User: My target is an acylphosphatase from Bacillaceae: MVRLHITVSGNVQGVGYRYFAQMKASQFGITGWVRNLSEGGVEIVAVGDRENLEQFMDSLREGNPFSKVTDISFVELEDTEPFHSFKIKY

My starting design is a nanobody: QVQLQESGGGLVQPGSSLRLSCAASGFSFNGYYMHWVRQAPGKGPEWVSIIKSLSGTANYATSVKGRFSISRDNPSKTLYLQMNSLRPEDSAVYYCARAKFGFSWSPSWDGIDYRGQGTQVTVSS

Predicted structure:
């Protein structure tokens, strides 16, 4: 189990990206949350096994049809306790 | 600024081993798939290997599979290529390269956005 703090940059607000991230998290068994950042982009906290997180990250990099991802970065966090689900935070 | 600096090349005999290193700075190294590519004199670039950022899953060109091993150390921001059973046809400048968009799995020059200066490997009897 790994916990990542992920920042996604690009045209990713107002295009369904948070719902897209939630759908992909469900597909790969990832728990955590996603929210829009006030300066643009989205912030994600994600918990799962390494290979599933890599697949989740690849989906985030590709994005949904109405989005344009220009960068993704992450930091590994020490606490790996999973969340109950993957939620959109407002 | 993105920087990639290769080292570890040299002149060796056939059957020898070399280990190449690549020091990365100026970007979030652990967020990027990384490649090795090589270019021999008078030839186009040849893709050699790729390694994923988190899982460490790797793939290789058929010409080097079973002889070369790619690895990475994310804390030290360093990429490696262990080259065993070297052959004269392995002689080239070897480049460390960063995957375009962070994850391009394309085994071609079109799959990278930055490369280093290269390190020369010469295999000659």
């Amino acid at each position: 189990m790994v916990r990542l703090h992920i920042t996604v940059s690009g045209n990713v607000q107002g295009v369904g990206y948070r719902y897209f991230a939630q759908m992909k998290a469900s597909q790969f068994g990832i728990t955590g949350w996603v929210r829009n950042l006030s300066e643009g982009g989205v912030e994600i906290v994600a918990v799962g096994d390494r290979e599933n997180l890599e697949q989740f990250m690849d989906s985030l990099r590709e994005g949904n049809p109405f989005s344009k991802v220009t960068d993704i970065s992450f930091v590994e966090l020490e606490d790996t306790e999973p969340f109950h689900s993957f939620k959109i935070k407002y | 600024q993105v920087q990639l600096q290769e080292s570890g090349g040299g002149l060796v005999q056939p059957g020898s081993s070399l280990r190449l290193s690549c020091a990365a700075s100026g970007f979030s190294f652990n967020g990027y798939y990384m490649h090795w590519v090589r270019q021999a004199p008078g030839k186009g670039p040849e893709w050699v290997s790729i390694i994923k950022s988190l899982s460490g899953t790797a793939n290789y060109a058929t010409s080097v599979k079973g002889r070369f091993s790619i690895s990475r150390d994310n804390p030290s921001k360093t990429l490696y290529l262990q080259m065993n059973s070297l052959r004269p046809e392995d002689s080239a400048v070897y480049y460390c390269a960063r995957a375009k968009f962070g994850f391009s799995w394309s085994p071609s020059w079109d799959g990278i956005d930055y490369r280093g200066q290269g390190t020369q490997v010469t295999v000659s009897s």

How does it sit on the target?

Model: All the structures and outcomes here are computed, and none comes from an experiment. Numbering runs sequentially along each chain, with no antibody scheme.

The nanobody lies across a target helix and the neighbouring strands. In CDR1, S28 and N30 rest against target S73 and F74, while the G31 backbone, Y32 and Y33 hydrogen-bond to target R61, D71 and D58, respectively. CDR2 gathers around target E54: K52 joins Y33 in packing against it, and S53, S55 and the L54 backbone hydrogen-bond to it. Binder L54 also nestles against target L4, R50 and L53.

User: Is binding enhanced by the F101L variant?

Model: Yes, it is predicted to be greatly enhanced. In CDR3, F101 only grazes target R61, whereas leucine settles against target R61, V69, T70 and D71. The smaller, branched side chain probably fits this patch between helix and strand better than a flat ring. This variant becomes the parent, the design on which further mutations are made.

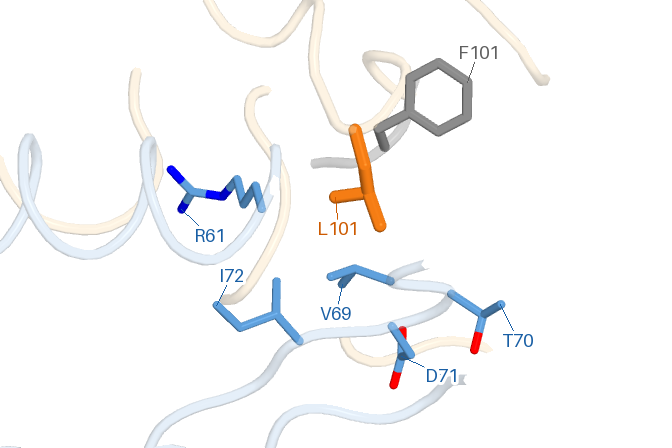
F101L is shown with the old side chain in gray, the new one in orange, and target R61, V69, T70, D71 and I72 in blue. These views use one predicted model apiece and draw its polar contacts as dashes; the text goes by what most predictions agree on, which may be fewer bonds.

User: Compared with the parent, does S53H improve binding?

Model: No, predicted binding declines sharply. In the parent, this CDR2 serine hydrogen-bonds to target E54 and R61. With histidine the nanobody cannot be placed reliably, so its new contacts are unknown. The ring may be too bulky for a spot that suits a small hydroxyl.

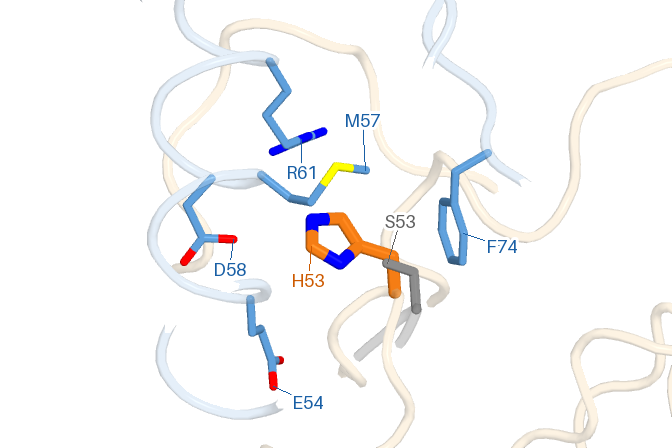
S53H is shown with target E54, M57, D58, R61 and F74.

User: Weaker or stronger: the binder with L101P?

Model: Much weaker, by prediction. Proline only skims target R61, V69 and T70, where leucine packs. Binder G102 gains a backbone hydrogen bond with target R61, but binder K52 loses the parent's salt bridge to target E51. Proline's short ring probably cannot fill the patch, and it may reshape the loop.

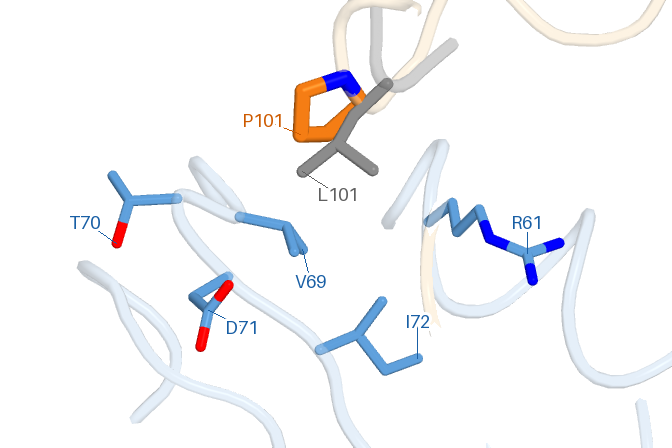
L101P is shown with target R61, V69, T70, D71 and I72.

User: Does S104D enhance binding?

Model: No, modelled binding is greatly diminished. S104 in CDR3 lightly brushes target D58. Aspartate finds no lasting contact, and the salt bridge from binder K52 to target E51 disappears. Repulsion between the new carboxylate and target D58 is a plausible cause.

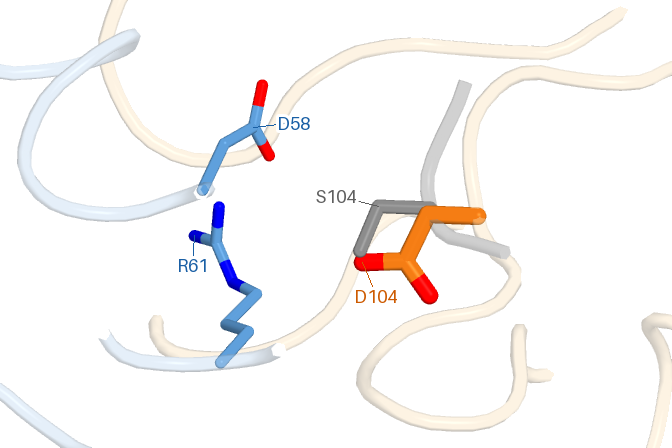
S104D is shown with target D58 and R61.

User: Does the Y33W variant improve on the parent?

Model: No, computed binding declines steeply. Y33 in CDR1 lies against target E54, D58 and R61 and hydrogen-bonds to D58. Tryptophan keeps all of this except the packing against E54, a residue that also loses its hydrogen bond from binder S53. Binder K52 switches its salt bridge from target E51 to D58. The larger ring seems to disturb the arrangement around target E54.

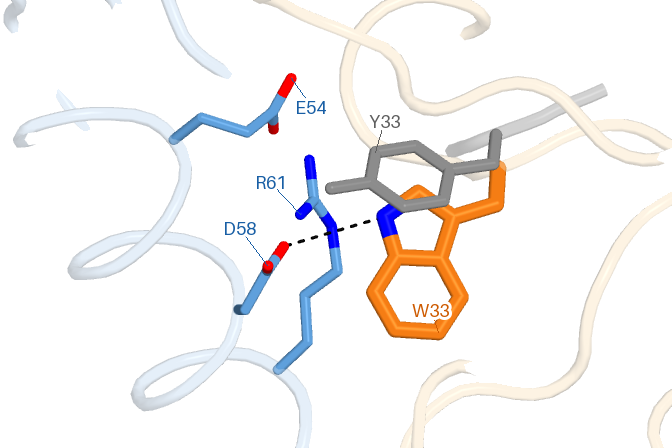
Y33W is shown with target E54, D58 and R61.

User: Weaker or stronger with N30D?

Model: Weaker, in the prediction. At this CDR1 position, both residues lie against target F74 and hydrogen-bond to its backbone. The mutation adds a negative charge, but the contacts do not explain the drop.

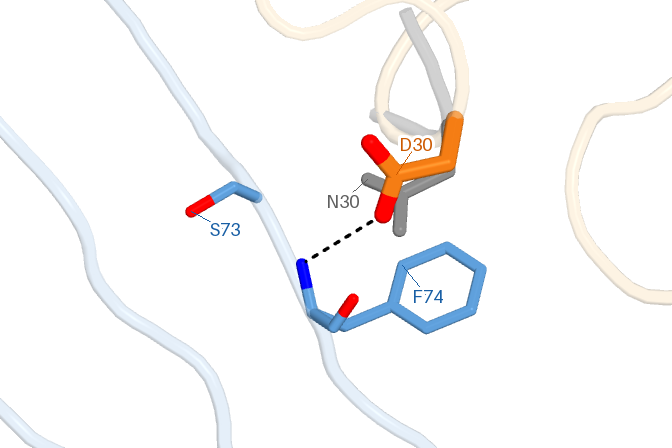
N30D is shown with target S73 and F74.

User: Is binding enhanced by G56N?

Model: No, it is predicted to be essentially unaltered. G56 in CDR2 hardly reaches target E54, and asparagine makes no consistent contact, so there appears to be little to gain or lose. The parent keeps glycine.

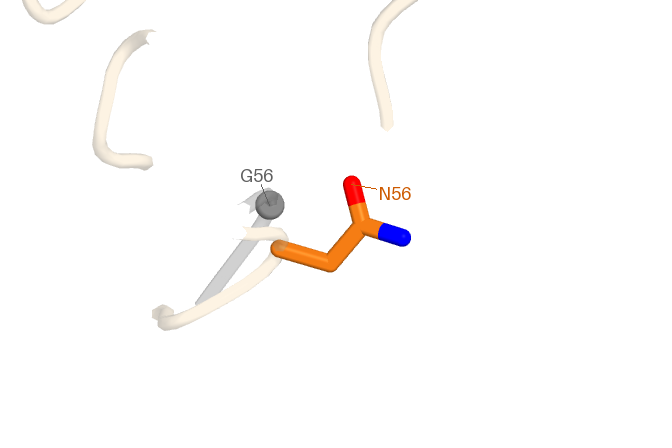
G56N is shown with no target residue near enough to draw.

User: Relative to the parent, does L101H improve binding?

Model: No, predicted binding falls a long way. The variant has no dependable placement to compare with leucine's packing against target R61, V69, T70 and D71. Taken with phenylalanine and proline, histidine suggests that this patch prefers a branched aliphatic side chain to a ring.

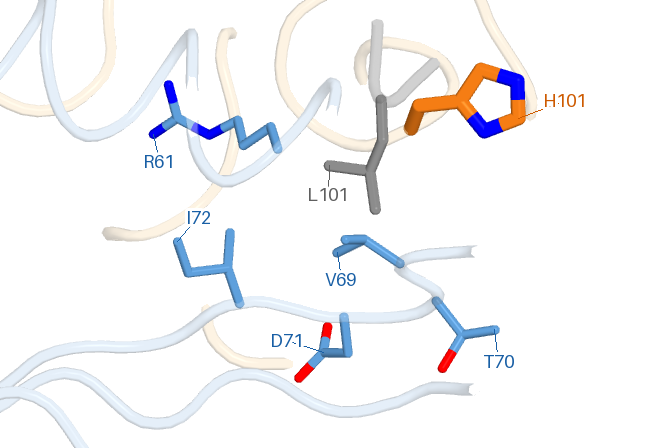
L101H is shown with target R61, V69, T70, D71 and I72.

User: Is the binder with Y33Q weaker or stronger?

Model: Much weaker, as modelled. Glutamine still hydrogen-bonds to target D58 but gives up tyrosine's packing along the helix. Again binder K52 trades target E51 for D58, and binder S53 loses its bond to target E54. The hydrogen bond at position 33 is apparently not enough by itself.

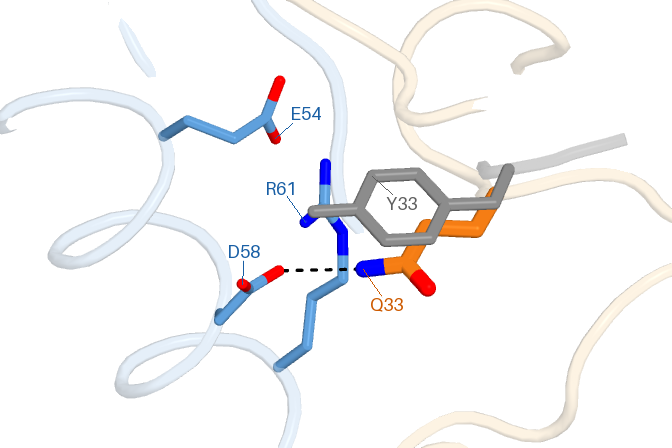
Y33Q is shown with target E54, D58 and R61.

User: Does the K100P mutation enhance binding?

Model: No, computed binding is diminished. K100 in CDR3 has no stable target contact, while proline just reaches target R61, and the binder's G102 backbone gains a hydrogen bond to target D58. In CDR1, however, S28 comes off target S73, and G31 and Y32 lose their hydrogen bonds to target R61 and D71. Proline's rigid backbone may shift how the neighbouring loop sits.

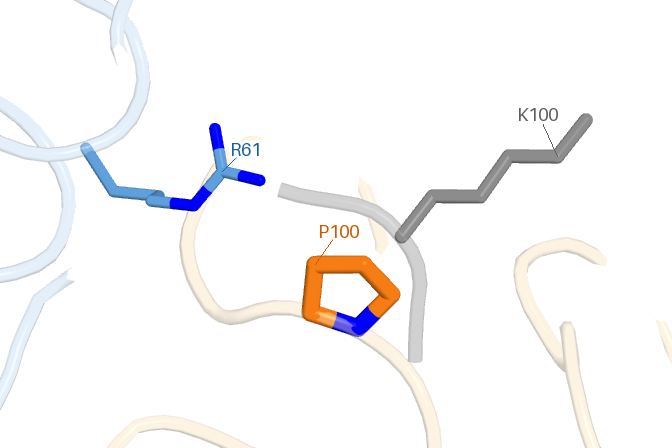
K100P is shown with target R61.

User: Does Y33K bind better than the parent?

Model: No, binding is expected to decline markedly. Lysine forms a salt bridge with target D58, but loses the ring's packing and puts a positive charge near target R61. Those costs probably outweigh both the bridge and the gains elsewhere, where binder L101 reaches target I72 and binder G102 makes a backbone hydrogen bond with target R61.

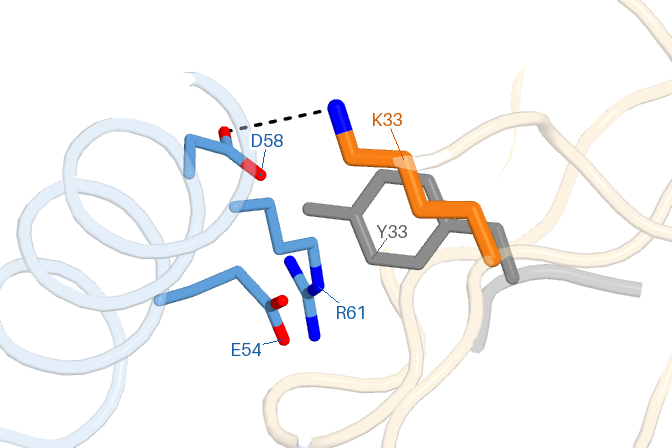
Y33K is shown with target E54, D58 and R61.

User: Weaker or stronger: the S55K variant?

Model: Far weaker, by prediction. S55 in CDR2 hydrogen-bonds to target E54 through both backbone and hydroxyl. Lysine keeps only the backbone bond, and lies against target E51 in a salt bridge. Binder K52 loses its own bridge to that residue, while binder Y33 stops packing against target E54 and gains a hydrogen bond to R61. The variant seems to swap one salt bridge for another while sacrificing a useful hydroxyl.

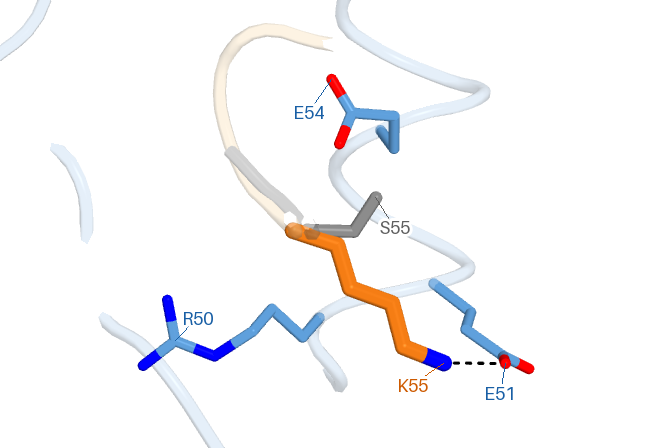
S55K is shown with target R50, E51 and E54.

User: Is binding enhanced by S104G?

Model: No, modelled binding is essentially unchanged, so serine stays. Glycine brushes target D58 as serine does, and binder Y33 gains a hydrogen bond to target R61. The hydroxyl at 104 looks dispensable, which suggests that aspartate's penalty comes from its added charge or bulk.

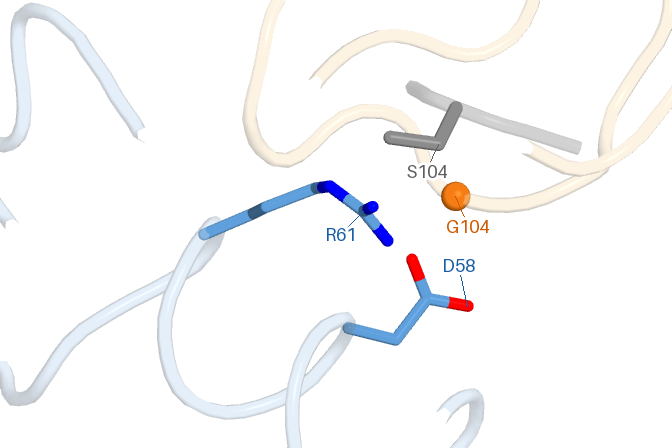
S104G is shown with target D58 and R61.

User: Compared with the parent, does F103A improve binding?

Model: Yes, predicted binding improves. Neither phenylalanine nor alanine at this CDR3 position holds a contact with the target, so the contacts leave the gain unexplained. F103A joins F101L in the parent.

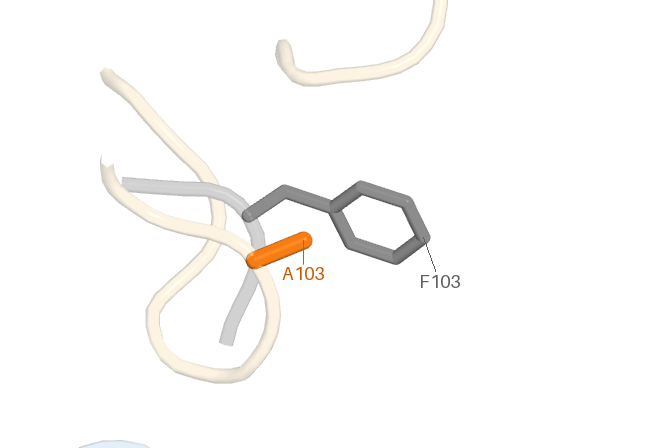
F103A is shown with no target residue near enough to draw.

User: Weaker or stronger with Y33N?

Model: Much weaker, as computed. Asparagine keeps the hydrogen bond to target D58, but loses tyrosine's packing and the bond it makes to target R61 in this parent. CDR2 adjusts too: K52 gains a salt bridge to target D58, and L54 and S55 press against target E54 while losing their respective contacts with target M57 and E51. Every substitute tried at 33 loses tyrosine's packing against target E54, a likely part of the penalty.

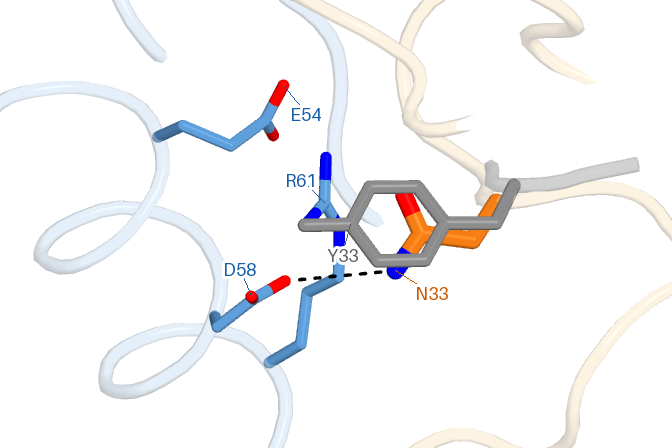
Y33N is shown with target E54, D58 and R61.

User: Does S55T enhance binding?

Model: Yes, it is predicted to be enhanced. Threonine retains serine's backbone and side-chain hydrogen bonds to target E54 and adds packing against target R50, E51 and E54. Binder Y32 and L54 also gain packing against target D71 and E54, respectively, though binder residues 55 and T57 lose their hydrogen bonds to target E51. Unlike lysine, threonine keeps the hydroxyl, and its extra methyl probably makes the fit snugger. The mutation is carried forward.

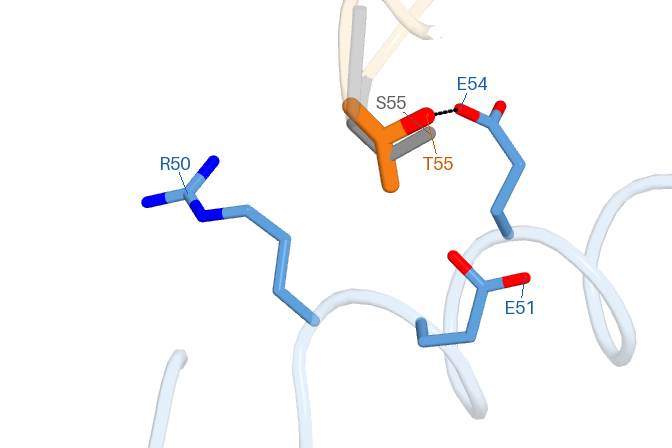
S55T is shown with target R50, E51 and E54.

User: Which variant ranks highest overall?

Model: The one carrying F101L, F103A and S55T. It is predicted to bind far better than the starting design, and its interface is modelled with confidence.

Its sequence is: QVQLQESGGGLVQPGSSLRLSCAASGFSFNGYYMHWVRQAPGKGPEWVSIIKSLTGTANYATSVKGRFSISRDNPSKTLYLQMNSLRPEDSAVYYCARAKLGASWSPSWDGIDYRGQGTQVTVSS

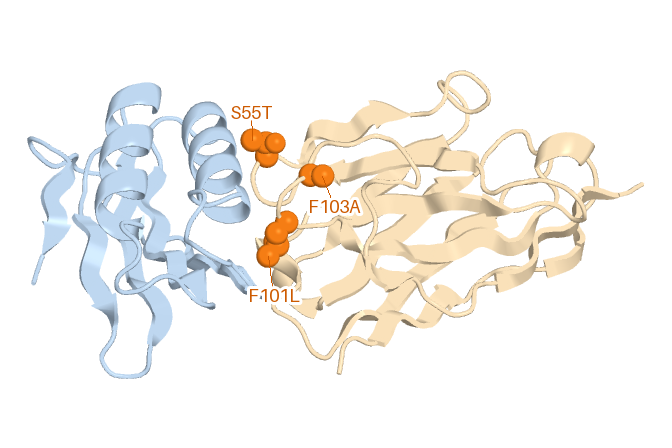
The whole final complex is shown with the target in pale blue, the binder in pale orange, and the side chains changed by F101L, F103A and S55T as orange spheres.

User: What does this target want from a binder?

Model: The predictions favor a close fit along the target helix bearing E54, D58 and R61. On the binder, that means tyrosine at 33 for both packing and hydrogen bonding, and small hydroxyl side chains facing target E54: serine at 53 and, preferably, threonine at 55. Leucine is favored at 101, against target R61 and V69 to D71. Binder L54 and the CDR1 contacts with the target strand complete the interface, with asparagine preferred over aspartate at 30. Alanine is favored over phenylalanine at 103, for no evident reason.

The predictions argue against rings at 101, histidine at 53, proline at 100, aspartate at 104, and replacements for Y33 that keep its hydrogen bond but lose part of its packing. They also disfavor lysine at 33 or 55, where a new salt bridge comes at the expense of existing packing or hydrogen bonds.